# Reading a minibinder's interface, one mutant at a time

The target is a Dim1 family protein (thioredoxin-like superfamily) from flowering plants: MSYLLPHLHSGWAVDQAILAEEERLVVIRFGHDWDETCMQMDEVLASVAETIKNFAVIYLVDITEVPDFNTMYELYDPSTVMFFFRNKHIMIDLGTGNNNKINWAMKDKQEFIDIVETVYRGARKGRGLVIAPKDYSTKYRY

The starting design is a 75-residue minibinder: MNLYQQMIHAEYKANLAKTAEEVAPLLARFEELLKQFIAENAGVTEGEAGEKVKLALKRIGFAREHIKEILAELQ

Modelled complex:
């Protein structure tokens, strides 16, 4: 599924993508296409990309090919999804204590669409932090 | 991290801060790093290198304003 989404291949390309969108949310998945968590997340990302295209754009970044952001965004998880609007890194309160990123594979398409809509609406109002429509503090159900 | 990366990382840390007392030193450090960045890249205006510096300065400018907004909100 990762092959259906655009990839950014340099730190410069990532910076350009973040700066290019005046009216849309920039969604970036940092990780590896071969990683099991990334593969699960990318299935959802690819499935919703067309649905959200009017208010969001999704890019994939390989953190070995593009190591520029690893330390500065603390990309220590196998999969990290971050949101940017008009160059601002937009935080989302998911109930997990980590407001800077989604660092697990969200499996429900509609839940992800709801998050993107919430982040988009909040960011357009000038917010740097939005509250997710659902509490994810129990996301690790074994 | 290079100077650019350190400045963007300061914005990332400011996002996590819960008090103005945590953000103020991040902004102060950011301003010091920016002076160094400008000095090290003085006269770099042409070609690929010039375009990279220009792009970096755009990102830095937005990051600076974002840190200032965070600080203002916490005061």
């Amino acid at each position: 599924m990762s092959y259906l989404l655009p990839h950014l291949h340099s730190g410069w390309a990532v910076d350009q993508a973040i700066l290019a969108e005046e009216e849309r949310l920039v969604v970036i998945r940092f990780g590896h296409d071969w990683d099991e968590t990334c593969m699960q997340m990318d299935e959802v990302l690819a499935s919703v990309a067309e649905t959200i295209k009017n208010f969001a754009v999704i890019y994939l970044v390989d953190i070995t090919e593009v190591p520029d952001f690893n330390t500065m965004y603390e990309l220590y998880d196998p999969s990290t999804v971050m949101f940017f609007f008009r160059n601002k890194h937009i935080m989302i309160d998911l109930g997990t204590g980590n407001n800077n990123k989604i660092n697990w594979a969200m499996k429900d398409k509609q839940e992800f669409i709801d998050i993107v809509e919430t982040v988009y609406r909040g960011a357009r109002k000038g917010r740097g932090l939005v509250i997710a429509p659902k509490d994810y503090s129990t996301k690790y159900r074994y | 991290m290079n100077l650019y990366q350190q400045m963007i990382h300061a914005e990332y840390k400011a996002n996590l801060a819960k008090t103005a007392e945590e953000v103020a030193p991040l902004l102060a450090r950011f301003e010091e790093l920016l002076k160094q960045f400008i000095a090290e890249n003085a006269g770099v205006t042409e070609g690929e290198a010039g375009e990279k510096v220009k792009l970096a300065l755009k990102r830095i400018g937005f990051a600076r304003e974002h840190i200032k907004e965070i600080l203002a909100e916490l005061q």

Binder helix 1 lies along target Met72, Tyr73 and Glu74 and reaches target His89, Asn100 and Lys101. Helix 3 crosses the target helix bearing Trp12, Asp15 and Leu19, then the target loop at Asn87 and Lys88.

All structures here are computed, so every binding effect is a prediction rather than a measurement. Each mutant is built on and compared with the template, the best design so far. Residues are the binder's unless marked as the target's.

## 1. Q5F and E69D

Problem: Gln5 hydrogen-bonds to the backbone of target Asp68 and rests on target Met72; Glu69 forms a salt bridge with target Lys88. Keep, cut, or indifferent?

Solution: Cut; predicted binding worsens greatly. Phe5 meets target Asp68, Phe69 and Met72 without the hydrogen bond, and the shorter Asp69 loses the bridge. Extra packing apparently cannot repay these polar losses.

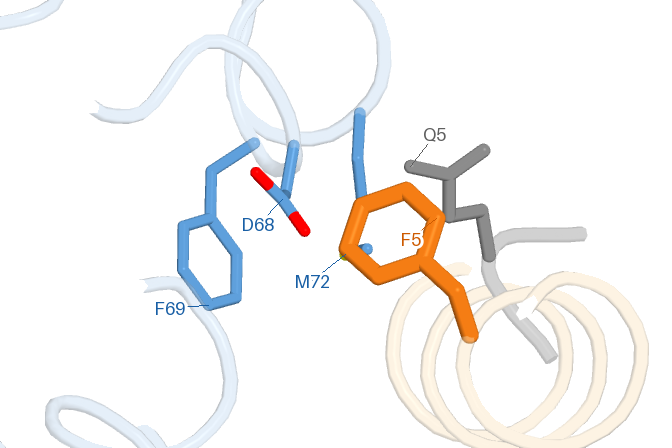
Q5F beside target Asp68, Phe69 and Met72, with the old side chain gray, the new one orange and target residues blue. Each close-up shows one of several predicted models, with close polar atoms joined by dashes; the description keeps to bonds found in a majority of the models.

## 2. Y4N and Y12L

Problem: Tyr4 hydrogen-bonds to target Asp15. Tyr12 sits among target Tyr73, Glu74, His89 and Asn100, bonding to target Lys101 and the target Tyr73 backbone. Does this mutant improve on the template?

Solution: No, predicted binding declines sharply. No reliable bound arrangement emerges. Leucine lacks tyrosine's ring and hydroxyl, and asparagine its reach, so either replacement could be responsible.

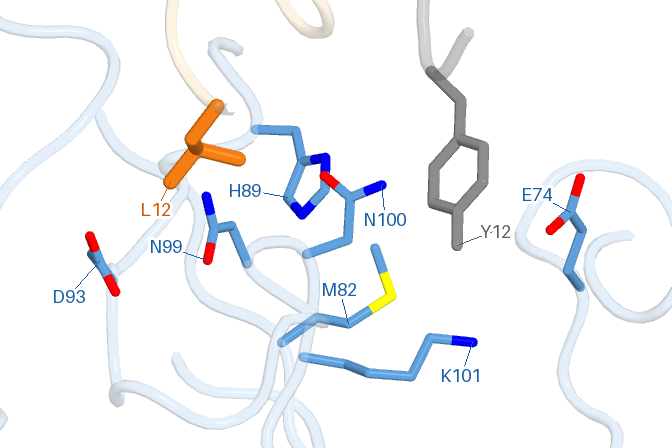
Y12L overlaid on the template's pose, near target Glu74, His89, Asn100 and Lys101.

## 3. Q5L and H9F

Problem: Gln5 and His9 both touch target Met72, and hydrogen-bond to target Asp68 and Glu74 respectively. Any binding benefit?

Solution: None; the pair is a large predicted liability. The mutant cannot be placed with confidence. Neither new side chain can hydrogen-bond, which suggests this patch needs more than a greasy cover.

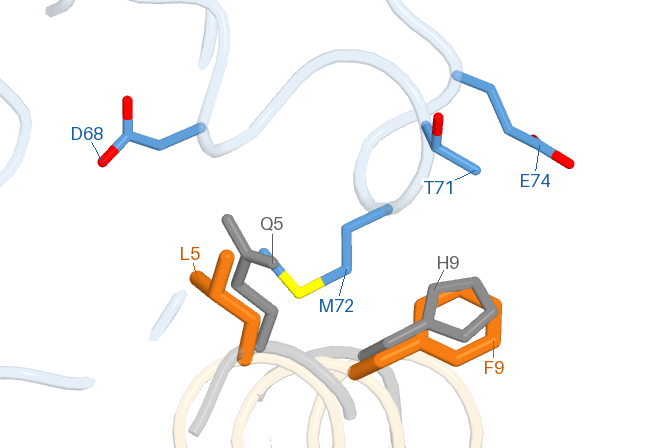
Q5L and H9F with target Asp68, Thr71, Met72 and Glu74.

## 4. E51Q and F62T

Problem: Glu51 only grazes target Trp12, and Phe62 leans on target Asn87. Is the mutant predicted to bind more strongly?

Solution: Yes, it appears to. Gln51 settles against target Trp12, while Thr62 hydrogen-bonds to target Asn87 and touches target Lys88. A small hydroxyl group plausibly suits this polar loop, though either replacement may be helping. Both enter the template.

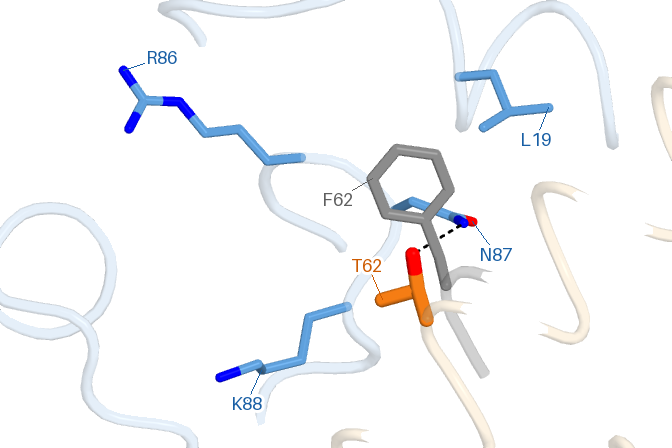
F62T beside target Arg86, Asn87 and Lys88.

## 5. Y12F and K13V

Problem: In the new template, Tyr12 nestles among target Tyr73, Glu74, His89, Asn100 and Lys101, hydrogen-bonding to the last. Lys13 forms a salt bridge with target Glu74. Is this mutant a gain or a loss?

Solution: Seemingly a large loss, with no dependable pose predicted. Phenylalanine keeps the ring but drops the hydroxyl, and valine has no charge. Either omission could matter.

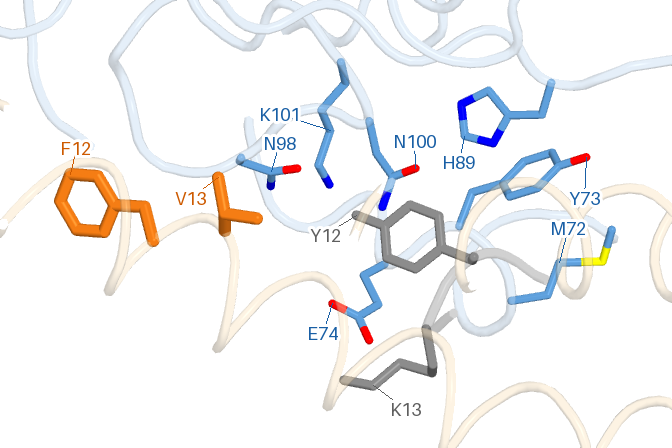
Y12F and K13V overlaid on the template's pose, near target Glu74, Asn100 and Lys101.

## 6. Y12W and K58W

Problem: Tyr12 bonds to target Lys101; Lys58 touches target Leu19 and bonds through its backbone to target Asn87. What is the call on these replacements?

Solution: Cut; modelled binding is far worse. Trp58 preserves the old contacts. Trp12 reaches target Met82 and bonds to target Glu74 instead of Lys101. A bigger ring may be no substitute for tyrosine's well-placed hydroxyl.

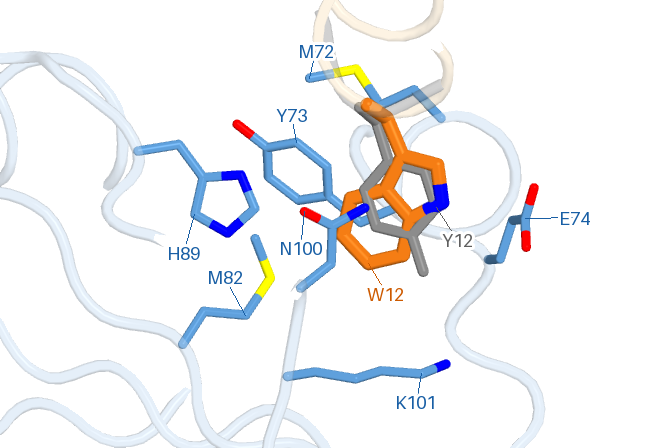
Y12W among target Tyr73, Glu74, Met82, His89 and Lys101.

## 7. L16I and R59S

Problem: Leu16 touches target Asn100. Arg59 forms a salt bridge with target Asp15, hydrogen-bonds to target Tyr73 and Asn87, and lies against target Ile18 and Leu19. Does binding improve over the template?

Solution: No, it is predicted to fall steeply. Ile16 shifts to target Asn98, and Ser59 bonds only to target Asn87. Losing arginine's charge and reach is the likelier cause.

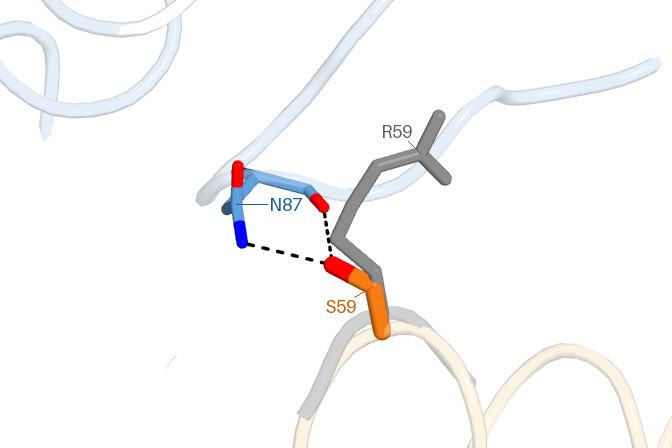
R59S beside target Asn87, with the old binder overlaid on the new pose.

## 8. N15S and H66Y

Problem: Asn15 hydrogen-bonds to target His89 and Asn100 and touches target Met91; His66 rests on target Lys88. Is there any benefit?

Solution: None; a large penalty is predicted. Ser15 loses the bond to target His89, yet Tyr66 gains target Met91 and bonds to the backbone of target His89 and Gly128. These contacts do not explain the decline.

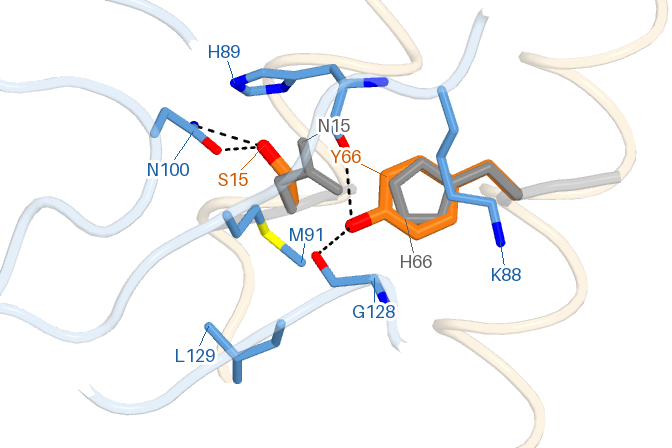
H66Y and N15S with target Lys88, His89, Met91, Asn100 and Gly128.

## 9. Y12A and K58H

Problem: Tyr12 fills the space between target Tyr73, His89 and Lys101, and Lys58 lies on target Leu19. Is stronger binding predicted?

Solution: No, it appears much weaker. Ala12 keeps only a backbone bond to target Asn100, while His58 leaves target Leu19 and engages target Asn87. The space vacated by the ring probably costs most.

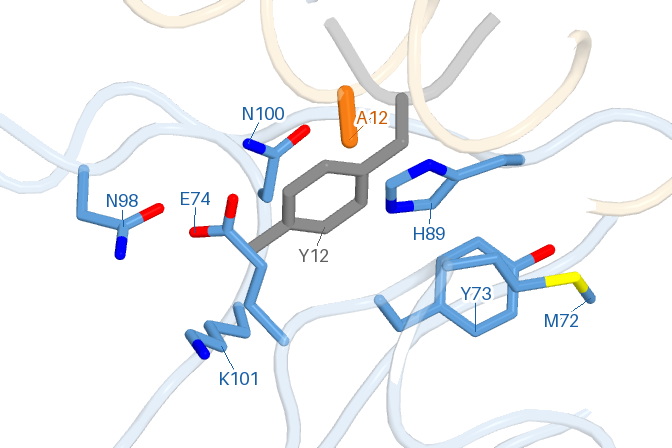
Y12A near target Tyr73, Glu74, His89, Asn100 and Lys101.

## 10. L55M and R59K

Problem: Leu55 covers target Trp12, Asp15, Gln16 and Leu19, next to Arg59's salt bridge with target Asp15. Gain or loss?

Solution: Seemingly a loss in predicted binding. Met55 keeps leucine's partners, but Lys59 merely brushes target Ile18 and Asn87. Charge alone seems insufficient: arginine's flat guanidinium group can donate hydrogen bonds across a wider span than lysine's amine.

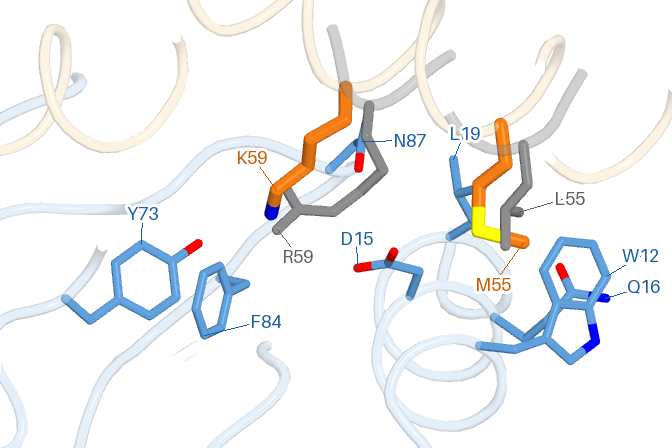
R59K and L55M with target Trp12, Asp15, Leu19, Tyr73 and Asn87.

## 11. N15T and T62R

Problem: Asn15 bonds to target His89 and Asn100; Thr62 bonds to target Asn87 and touches target Lys88. Keep or cut?

Solution: Cut; predicted binding worsens greatly, and the binder's placement becomes uncertain. Arginine may crowd the loop or repel target Lys88, while threonine may lack the reach of Asn15.

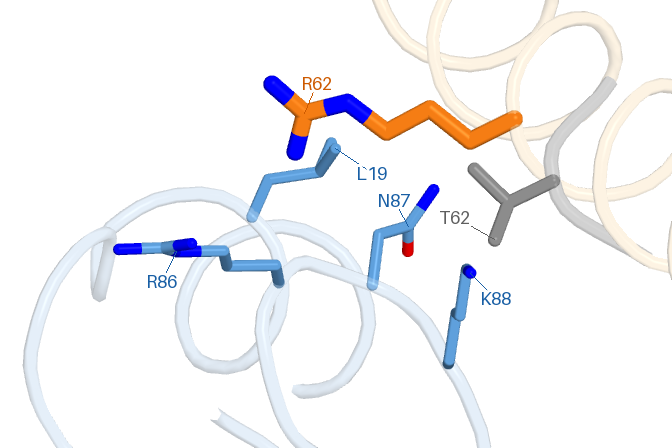
T62R beside target Arg86, Asn87 and Lys88.

## 12. I8Q and Y12S

Problem: Ile8 sits on target Met72 and Tyr73, and Tyr12 extends to target Lys101. Does this mutant bind better than the template?

Solution: No, computed binding drops sharply. Gln8 loses target Tyr73. Ser12 bonds to the backbone of target Met72 but gives up the ring's packing and the link to target Lys101. A hydroxyl apparently needs the ring to position it, and the nonpolar patch probably prefers isoleucine.

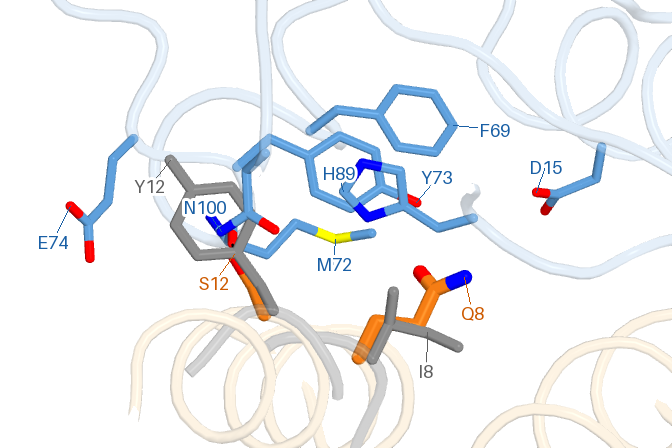
Y12S and I8Q near target Met72, Tyr73, Glu74 and Asn100.

## 13. L55N and R59I

Problem: Leu55 spans target Trp12 to Leu19, and Arg59 links target Asp15, Tyr73 and Asn87. Any binding benefit?

Solution: None; this is a major predicted liability. Asn55 bonds to target Gln16 but loses target Asp15. Ile59 touches target Asp15 and Leu19 without polar bonds, so an uncompensated acid is a likely cost.

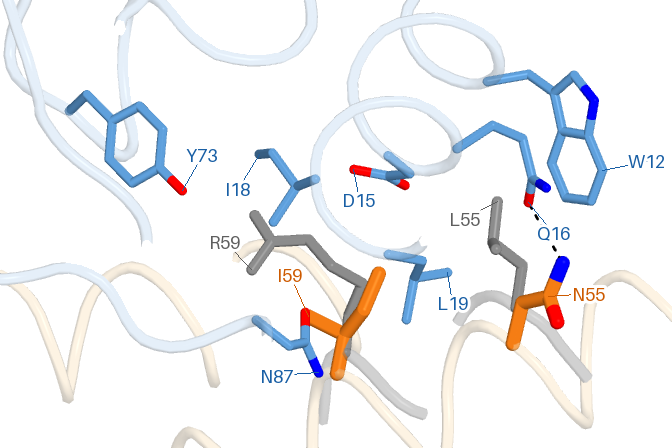
R59I and L55N with target Trp12, Asp15, Gln16 and Leu19.

## 14. E11H and T62Y

Problem: Glu11 hardly meets target His89, while Thr62 hydrogen-bonds to target Asn87. Is the mutant predicted to bind more strongly?

Solution: No, it appears to bind more weakly. His11 finds no lasting partner. Tyr62 touches target Asn87 and Lys88 without the hydrogen bond, perhaps because its hydroxyl sits too far out.

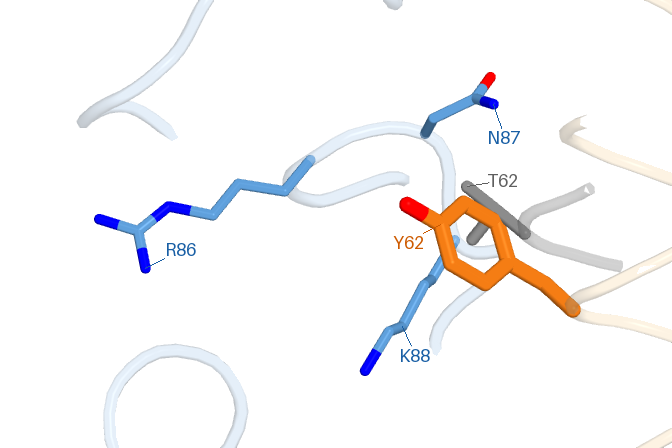
T62Y beside target Arg86, Asn87 and Lys88.

## 15. L55V and R59E

Problem: Leu55 lies on target Trp12 and Leu19, and Arg59 pairs with target Asp15. Would you expect a gain or a loss?

Solution: Seemingly a heavy loss; the prediction yields no trustworthy pose. Glutamate would face another negative charge, and the shorter valine may cover less of the target helix.

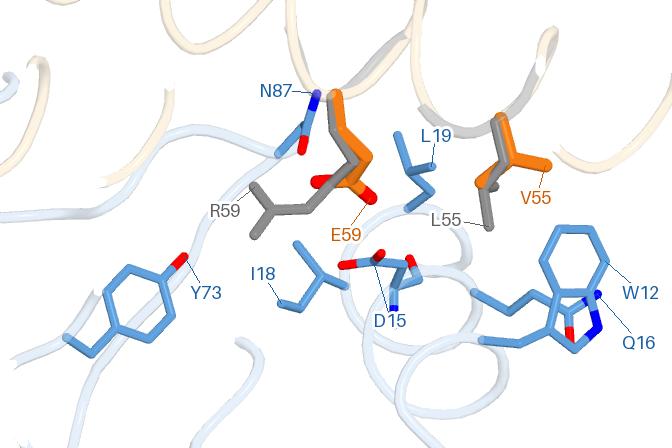
R59E and L55V overlaid on the template's pose, near target Trp12, Asp15 and Leu19.

## 16. R59Q and I70M

Problem: Arg59 engages target Asp15, Tyr73 and Asn87, whereas Ile70 has no regular target partner. Keep, cut, or indifferent?

Solution: Cut; predicted binding is far worse. Gln59 only skims target Asp15 and Asn87, and Met70 stays unengaged. A neutral amide seems unable to take over arginine's network.

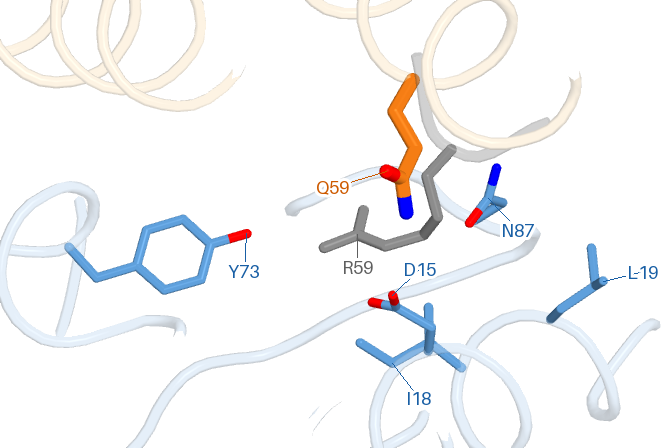
R59Q with target Asp15, Tyr73 and Asn87.

## 17. M1S and R59H

Problem: Met1 rests on target Thr71 and Met72, and Arg59 bridges to target Asp15. Does binding improve on the template's?

Solution: No, it is predicted to decline greatly, with no well-defined complex. Histidine is shorter than arginine and mostly neutral; serine may also leave Met1's patch bare.

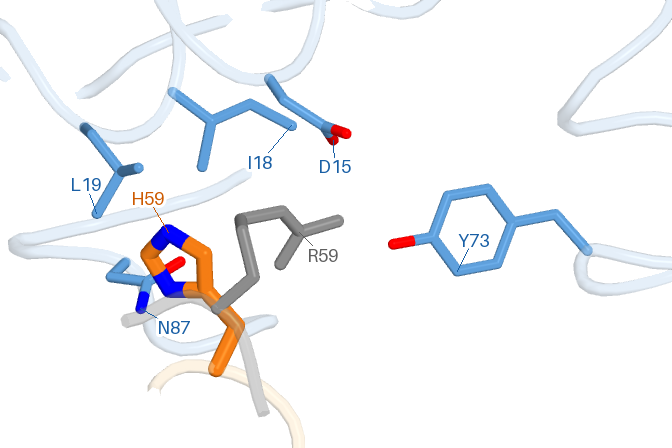
R59H overlaid on the template's pose, near target Asp15, Tyr73 and Asn87.

## 18. L55M and I70Y

Problem: Leu55 covers target Trp12, Asp15, Gln16 and Leu19; Ile70 makes no persistent target contact. Any binding benefit?

Solution: Yes, a predicted benefit. Met55 keeps the same partners and Tyr70 reaches target Met91. His66 now also touches target Met91 and bonds to the backbone of target His89 and Gly128. This wider footprint may outweigh the hydrogen bonds lost from Tyr4, Asn15 and Lys58, although neither replacement is tested alone. Both join the template.

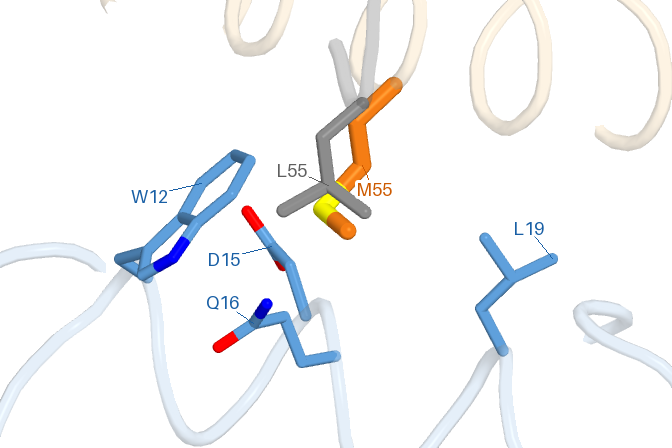
L55M against target Trp12, Asp15, Gln16 and Leu19.

## 19. Y4R and L16M

Problem: Tyr4 now just grazes target Asp15, and Leu16 touches target Asn98. Is stronger binding predicted?

Solution: No, it appears weaker. Arg4 gains a salt bridge with target Asp15 and Met16 keeps target Asn98, so the contacts offer no clear explanation.

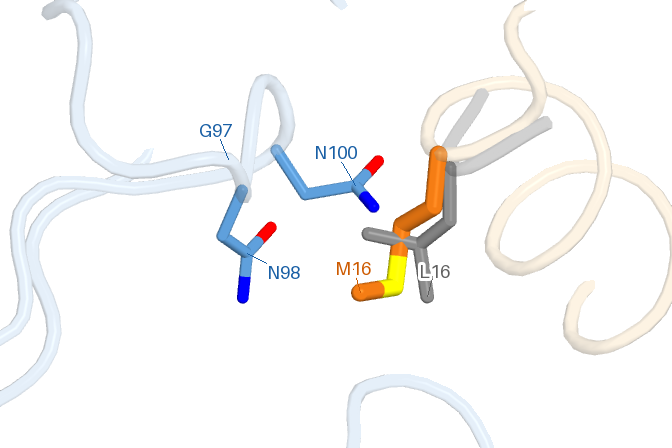
L16M beside target Gly97, Asn98 and Asn100.

## The resulting design

The best design is mutant 18, carrying E51Q, L55M, F62T and I70Y: MNLYQQMIHAEYKANLAKTAEEVAPLLARFEELLKQFIAENAGVTEGEAGQKVKMALKRIGTAREHIKEYLAELQ

It is predicted to bind far better than the starting design, with a confidently modelled interface.

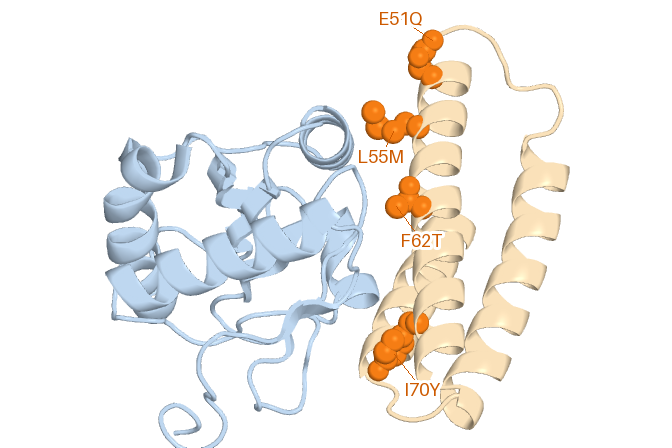
The final complex, with the target pale blue, the binder pale orange and side chains that differ from the start as orange spheres.

## What this target wants

Because replacements come in pairs, individual preferences are inferences. The predictions most consistently favor Tyr12, with its ring against target Tyr73, Glu74 and Asn100 and a hydrogen bond to target Lys101, and Arg59, linking target Asp15 and Tyr73. Every mutant that changes either fares worse, even with phenylalanine or lysine.

Along helix 1, they favor nonpolar Met1 and Ile8 over target Met72, flanked by polar partners: Gln5 for the target Asp68 backbone, His9 and Lys13 for target Glu74, and Asn15 for target Asn100.

Along helix 3, they favor methionine or leucine at 55 against target Trp12 and Leu19, neutral Gln51 nearby, and a small polar threonine at 62 beside target Asn87. Farther on, His66 meets the target backbone, Glu69 pairs with target Lys88, and Tyr70 reaches target Met91.

The predictions discourage trading polar bonds for hydrophobic bulk, shortening side chains that form salt bridges, placing an acid opposite target Asp15, and putting large residues at 62. Added contacts alone do not ensure better predicted binding.